The target is glutamate--tRNA ligase from Anaerotignum.

Target sequence: MEVRTRFAPSPTGYMHIGNLRTALYEYLIAKSQGGKFILRIEDTDQGRLVEGSLDVIYKTMKMTGLQHDEGPDVGGEYGPYVQSERMGLYMDYAKELVEKGEAYYCFCTKERLESLKEANAEGVSFAKYDRHCLNLSPEEVQAKLAAGEPFVIRQKMPESGTTSFHDMVYGDITVDNAELDDQILMKADGFPTYNFANVVDDHLMHITHVVRGSEYLSSTPKYN

Starting binder sequence: MNDAVEIFFSLLKSSEFKEGWKLLLKFIDGDEKYTPEEMRKAVKFIDAFFEFFEKKEEEILNQ

Predicted starting complex, target first:
Amino acid sequence: MEVRTRFAPSPTGYMHIGNLRTALYEYLIAKSQGGKFILRIEDTDQGRLVEGSLDVIYKTMKMTGLQHDEGPDVGGEYGPYVQSERMGLYMDYAKELVEKGEAYYCFCTKERLESLKEANAEGVSFAKYDRHCLNLSPEEVQAKLAAGEPFVIRQKMPESGTTSFHDMVYGDITVDNAELDDQILMKADGFPTYNFANVVDDHLMHITHVVRGSEYLSSTPKYN
Amino acid sequence: MNDAVEIFFSLLKSSEFKEGWKLLLKFIDGDEKYTPEEMRKAVKFIDAFFEFFEKKEEEILNQ
């Protein structure tokens, strides 16, 4: 199985030295195993783009000599390698999750969401989305979509039971699933969230190893 | 662009830093698969190199 890693910077104005260190770990993993090192531009937050940031990314790759095997400038089998050029893919996957009952359309206005947060701040419960739109009938959903109402797509988190994980500092931690919040997958502007785009593209580009932030160990595939 | 990345690029022009970086990439860019031991050594090399960078960055910023 070919090892495939990626450096996935966002062109939001700041290249931190930690980004370069992360890129070097991804490069090491790929090159040490005869695999591929991919450059992917993660520009899904269009409101945060900064002029010239993309040029800084390319200059960094050139100056350091971290030659990528696939990317926006060199191409590759799984392109495009700029996330804003892949928008149809993310929506299609989000809709597939809706069809499977693992996600749902949410038409709640910004005003409604803000009023909900204020009510929860009065000590009723967690500041958590109340799943209003999960209770809409399929007919209501289709009518709102046909009417062109603005929407997001939310992941449907498990309703009951628990989720357990091991924390290196606090030991075994168990969380009641009722405390988990339904995360947004697709934003109202038609762009995916950062995390959803990464999951989709890591899958479609056959990424085998991911280094997160400056922590090499956080992406070590101990039981991959 | 932030100052740390500009300092890094500036240092890539110096003989000491440039040679260290070249050695690191040469170590990484081998044509053969790494053993687990070689992988651990490569990770330590990366960590040591960035500690070296941080010391050089501190020297520049304190001048």

All structures and binding effects were predicted computationally, and none was measured.

## Variant 1: D47M

The swap D47M, in binder helix 3, sent computed binding sharply down. Aspartate had formed a salt bridge with target R21 and a hydrogen bond with target Y25. Methionine cannot replace these polar links, which may explain why the variant had no reliable placement. The starting design remained the template, meaning the best design so far.

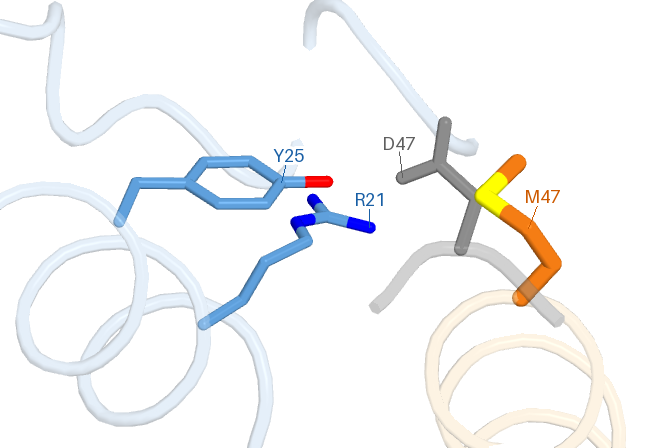
D47M beside target R21 and Y25, with the old side chain gray, the new one orange and target residues blue. Throughout, dashed lines are the polar contacts of just the one model drawn; the description keeps to bonds found in a majority of the models.

## Variant 2: F9N

F9N, in helix 1, was computed to be unfavorable and was dropped. Phenylalanine had rested against target T60 and M63, whereas the asparagine variant's binding mode was uncertain. A small amide probably covered this partly nonpolar patch poorly.

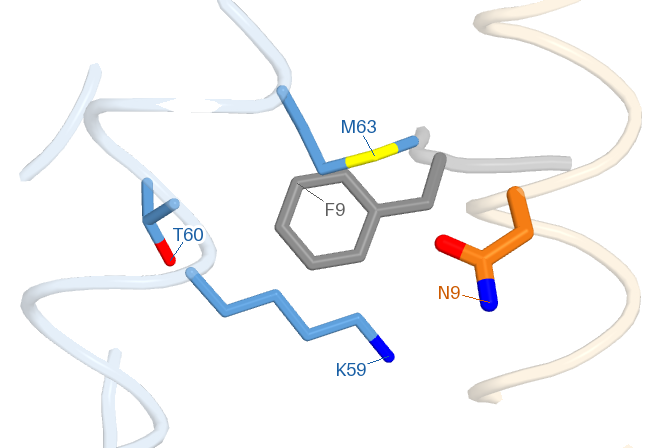
F9N laid onto the earlier design's pose, with target K59, T60 and M63.

## Variant 3: L25M

With L25M in helix 2, computed binding went up greatly, and this variant became the template. Leucine had only grazed the target around Y27 and L66, while methionine settled against both, perhaps because its flexible, unbranched chain reached farther. Helix 1 contacts also shifted: binder V5 gained target V56, binder F8 exchanged target L20 for M15 and H16, and binder F9 lost target T60.

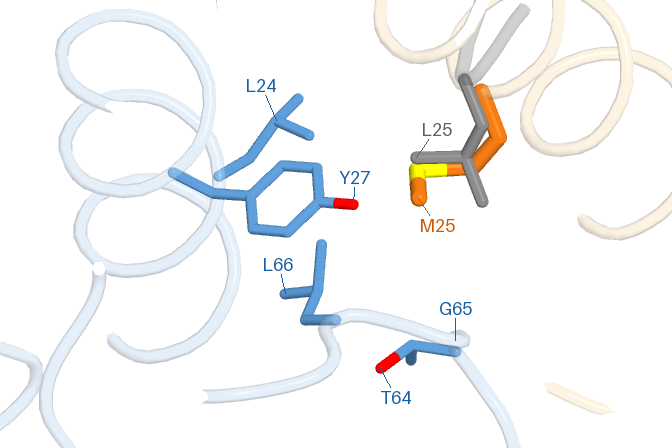
L25M among target L24, Y27, T64, G65 and L66.

## Variant 4: K33R

The loop swap K33R was expected to give a weaker binder and was not kept. Lysine had no stable target contact in the template, and arginine merely brushed target S32 and Q33. These contacts did not explain the decline.

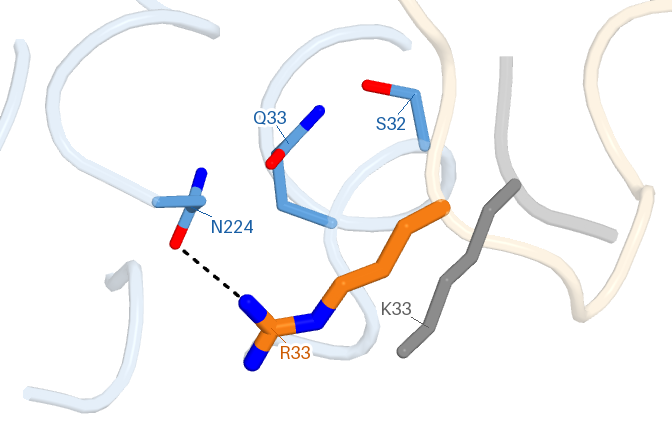
K33R near target S32, Q33 and N224, with the old binder laid onto the new pose.

## Variant 5: M25E

Computed binding fell steeply with M25E in helix 2, so methionine stayed. It had lain against target Y27 and L66, whereas the glutamate variant could not be placed with confidence. Bringing a negative charge to this largely hydrophobic patch was probably costly.

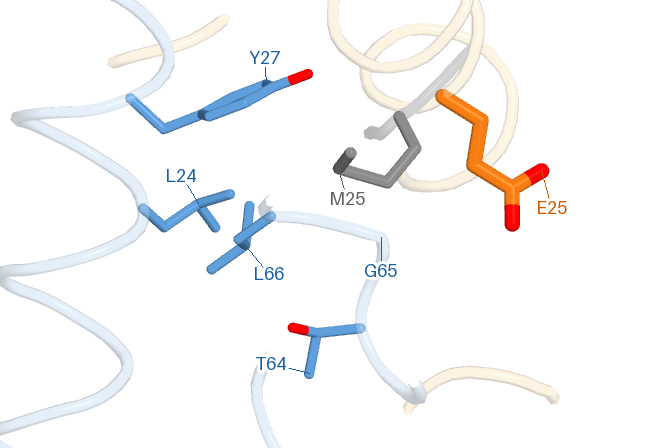
M25E with target L24, Y27, T64, G65 and L66.

## Variant 6: F8W and L11F

Together, the helix 1 swaps F8W and L11F were computed to be unfavorable, and neither was retained. Tryptophan kept the contacts of phenylalanine with target M15, H16, I17 and T60, adding target L20 and a hydrogen bond to T60. Binder position 11 met target I17 before and after. The added contacts did not account for the loss, and neither swap could be blamed alone.

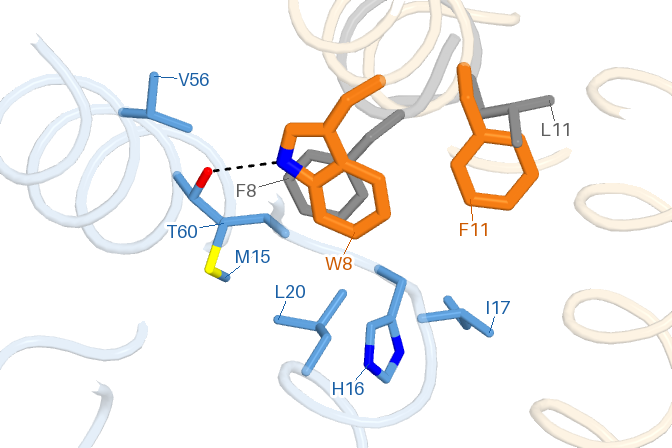
F8W and L11F with target M15, H16, I17, L20 and T60.

## Variant 7: N2F

N2F, in the binder's N-terminal loop, left computed binding about the same and was not adopted. Asparagine had hydrogen-bonded to the backbone of target G13, while phenylalanine found no lasting partner. That bond therefore appeared dispensable.

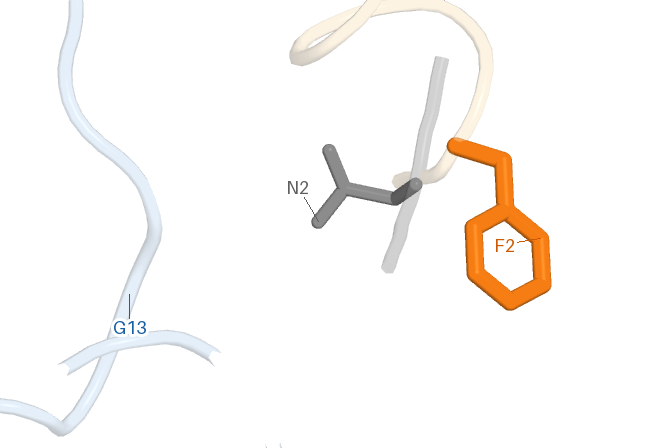
N2F near target G13.

## Variant 8: L24I

The binder's helix 2 swap L24I was computed to be strongly unfavorable and was discarded. Its leucine had made only glancing contact with target L24, yet isoleucine left the complex poorly defined. So light a contact offered no clear explanation.

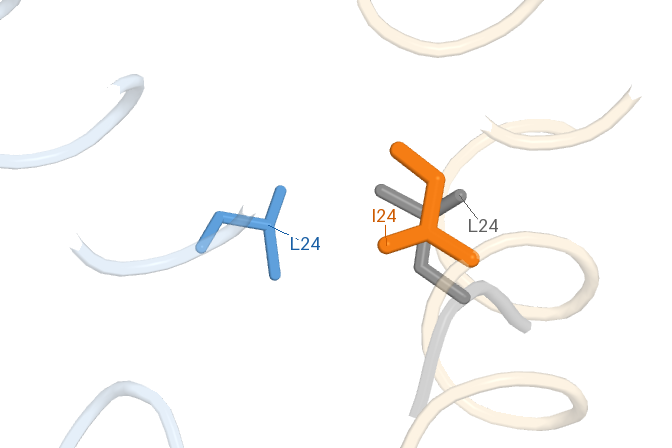
Binder L24I beside target L24.

## Variant 9: L11W

A much weaker binder was expected from L11W in helix 1, and the template stood. Both leucine and tryptophan leaned on target I17, so the contacts revealed no cause. The bulky ring may have fitted poorly, a reading compatible with the earlier decline when L11F accompanied F8W.

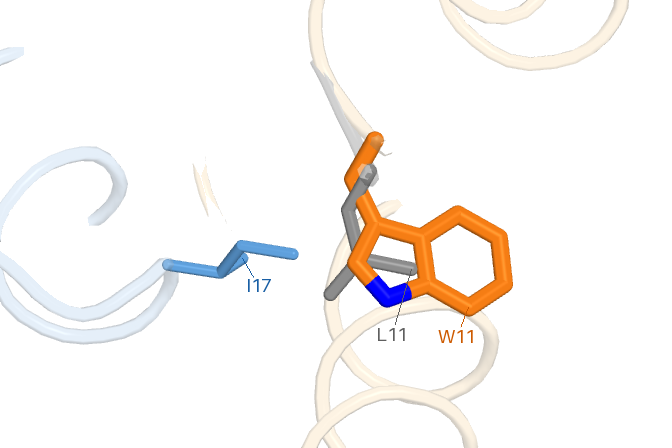
L11W next to target I17.

## Variant 10: L24I and E57D

Combining L24I in binder helix 2 with E57D in helix 3 drove computed binding far down, and both were rejected. Binder L24 had skimmed target L24, while E57 had lain against target H16 and I17 and hydrogen-bonded to the I17 backbone. The variant had no dependable binding mode. The shorter aspartate might not reach that backbone, but L24I alone had already caused a large drop on this template.

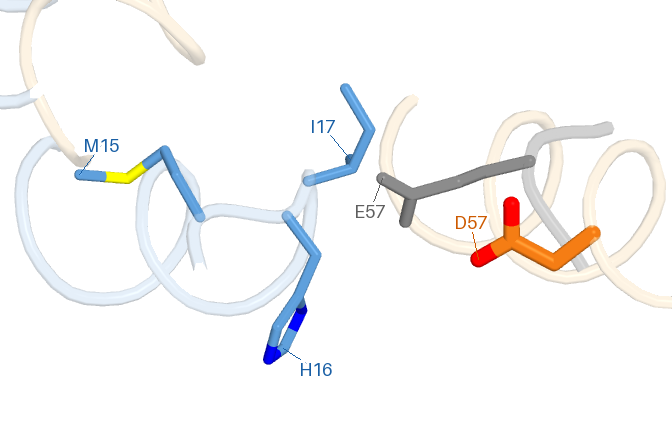
E57D laid onto the earlier design's pose, with target M15, H16 and I17.

## Variant 11: N2S and V5T

N2S in the N-terminal loop and V5T in helix 1 raised computed binding, and both joined L25M in the template. Serine lay against target Y14, replacing the hydrogen bond from asparagine to the target G13 backbone. Threonine, similar in shape to valine but more polar, kept the contact with target V56. The Y14 contact may have helped, although neither swap was tested alone.

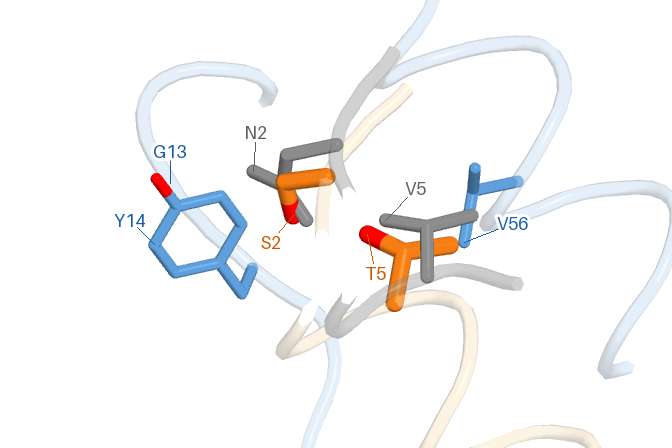
N2S and V5T with target G13, Y14 and V56.

## Variant 12: Y34L

The loop swap Y34L lowered computed binding substantially, so tyrosine was retained. It had no persistent target contact in the template, whereas leucine touched target S32 and made backbone hydrogen bonds with target S32 and Q33. These gains left the outcome unexplained, though tyrosine may have supported the binder's own fold.

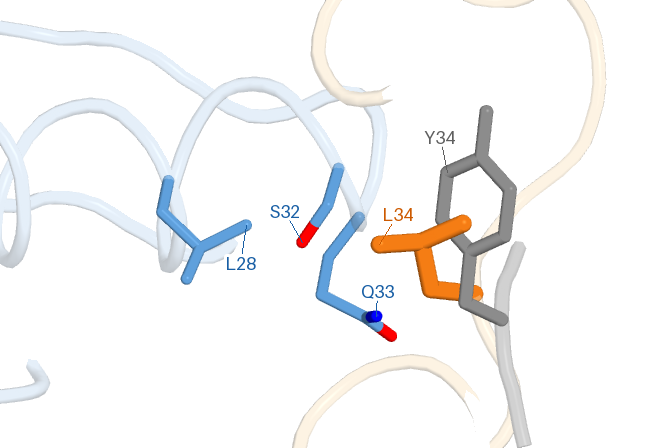
Y34L near target L28, S32 and Q33, with the old binder laid onto the new pose.

## Variant 13: F9Y and E32P

F9Y in helix 1 and E32P in a loop were together computed to be roughly neutral, leaving the template unchanged. Tyrosine covered target V56, K59 and M63 as phenylalanine had, suggesting that either ring suited this patch. Binder E32 had lacked a steady partner, and proline only grazed target K31, S32 and Q33.

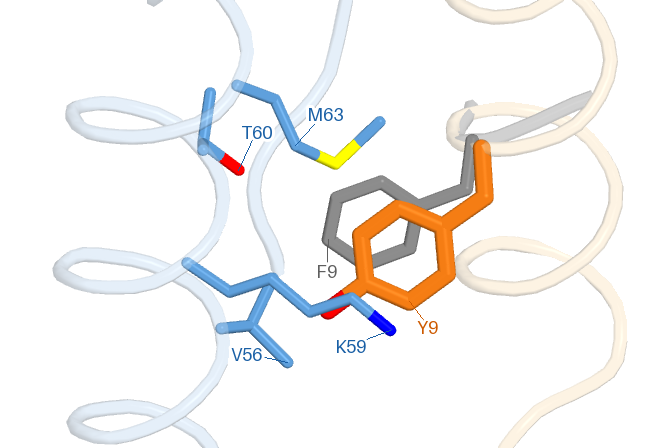
F9Y with target V56, K59, T60 and M63.

## Variant 14: M25H and E54Q

Computed binding hardly moved with M25H in helix 2 and E54Q in helix 3, and neither was carried forward. Histidine lost methionine's contacts with target Y27 and L66. Glutamine stayed against target I17 and G18, but a hydrogen bond replaced the salt bridge to target R21. Binder I28 gained contact with target L66 and a backbone hydrogen bond to target Y27, possibly offsetting these and other nearby losses.

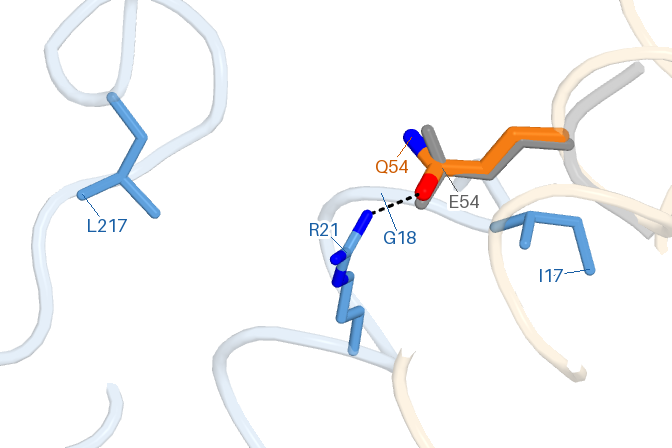
E54Q with target I17, G18, R21 and L217.

## Variant 15: A4P and F8Y

The helix 1 pair A4P and F8Y was expected to bind about as well as the template and was not taken up. Proline, like alanine, touched target Y14. Tyrosine preserved the ring contacts with target M15, H16, I17 and T60 and added a hydrogen bond to T60. Any benefit may have been cancelled as binder T5 lost target V56 and binder F53 lost target I17.

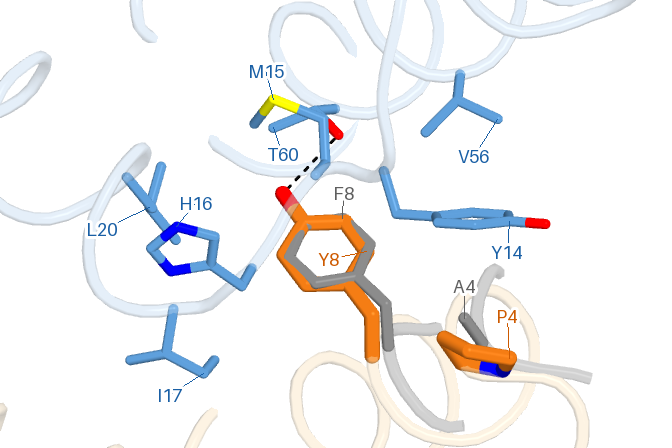
A4P and F8Y with target Y14, M15, H16, I17 and T60.

## Variant 16: L24I

On the template now carrying S2 and T5, L24I in binder helix 2 left computed binding essentially unchanged and was not kept. Isoleucine sat against target L24, which leucine had only brushed. The contrast with variant 8 suggested dependence on the surrounding sequence or uncertainty in the predictions.

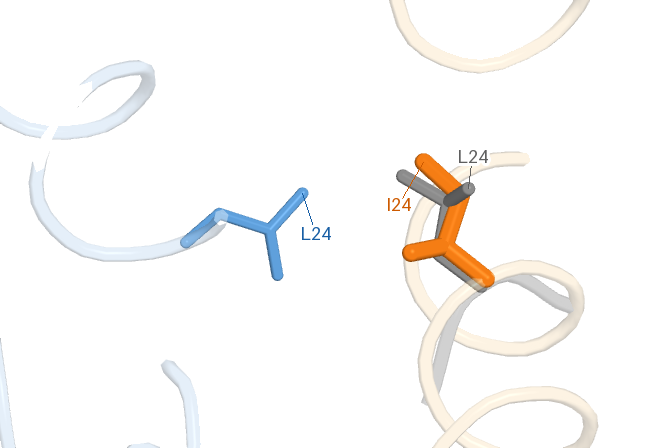
Binder L24I with target L24.

## Variant 17: L12N

L12N, in helix 1, was computed to be highly unfavorable and was set aside. Leucine had pressed against target M63, and with asparagine no reliable arrangement emerged. As with F9N, a polar amide probably could not replace hydrophobic contact near this methionine.

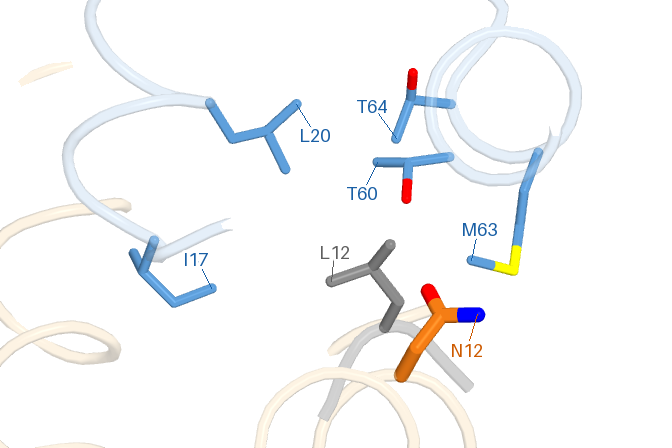
L12N among target I17, L20, T60, M63 and T64.

## Variant 18: K33R

Repeated on the current template, K33R made no appreciable difference to computed binding, and lysine stayed. Neither side chain engaged the target steadily from this loop. The contacts did not explain why the same swap had been unfavorable earlier.

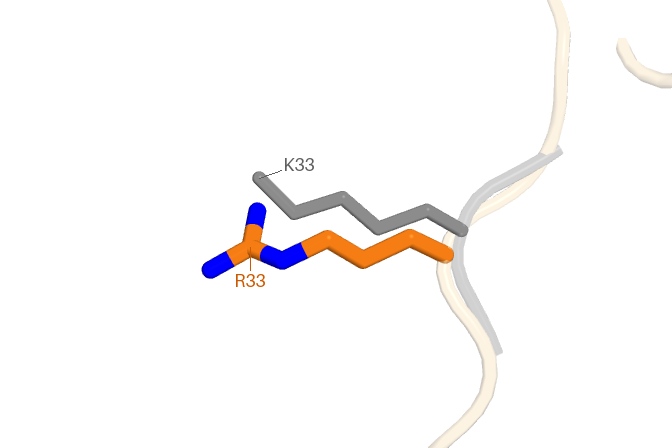
K33R, with no target residue close enough to be drawn.

## Final design

The best design carried N2S, V5T and L25M. It had a confidently modelled interface and was expected to be a much stronger binder than the starting design.

Final binder sequence: MSDATEIFFSLLKSSEFKEGWKLLMKFIDGDEKYTPEEMRKAVKFIDAFFEFFEKKEEEILNQ

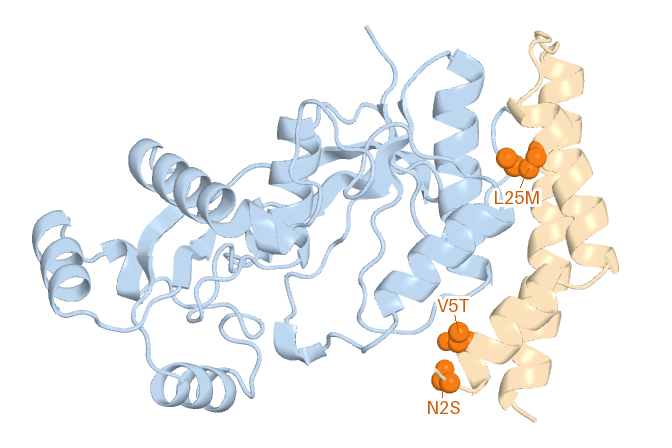
The final complex, with the target pale blue, the binder pale orange and side chains that differ from the start as orange spheres.

## What the predictions favored

The predictions favored hydrophobic coverage of the target's helices. In binder helix 1, this meant an aromatic ring at position 8 against target M15, H16, I17 and T60, and another at 9 against target V56, K59 and M63. Phenylalanine served at both, and tyrosine was tolerated in paired swaps. Leucine suited binder positions 11 and 12, facing target I17 and M63 respectively, while S2 and T5 were favored as a pair.

In helix 2, methionine at 25, against target Y27 and L66, gave the largest computed gain, although histidine was tolerated alongside E54Q. Binder W21, I28, I46 and F50 surrounded target L24 but were never varied. Polar contacts came from binder D29 to target Y27, D47 to target Y25, E54 to target R21 and E57 to the target I17 backbone. Of these, only D47 was tested alone, and aspartate was strongly preferred to methionine.

The predictions also argued against asparagine at binder positions 9 and 12, tryptophan at 11, glutamate at 25 and leucine at 34. Binder L24I and K33R were neutral at best, and extra contacts alone did not reliably raise computed binding.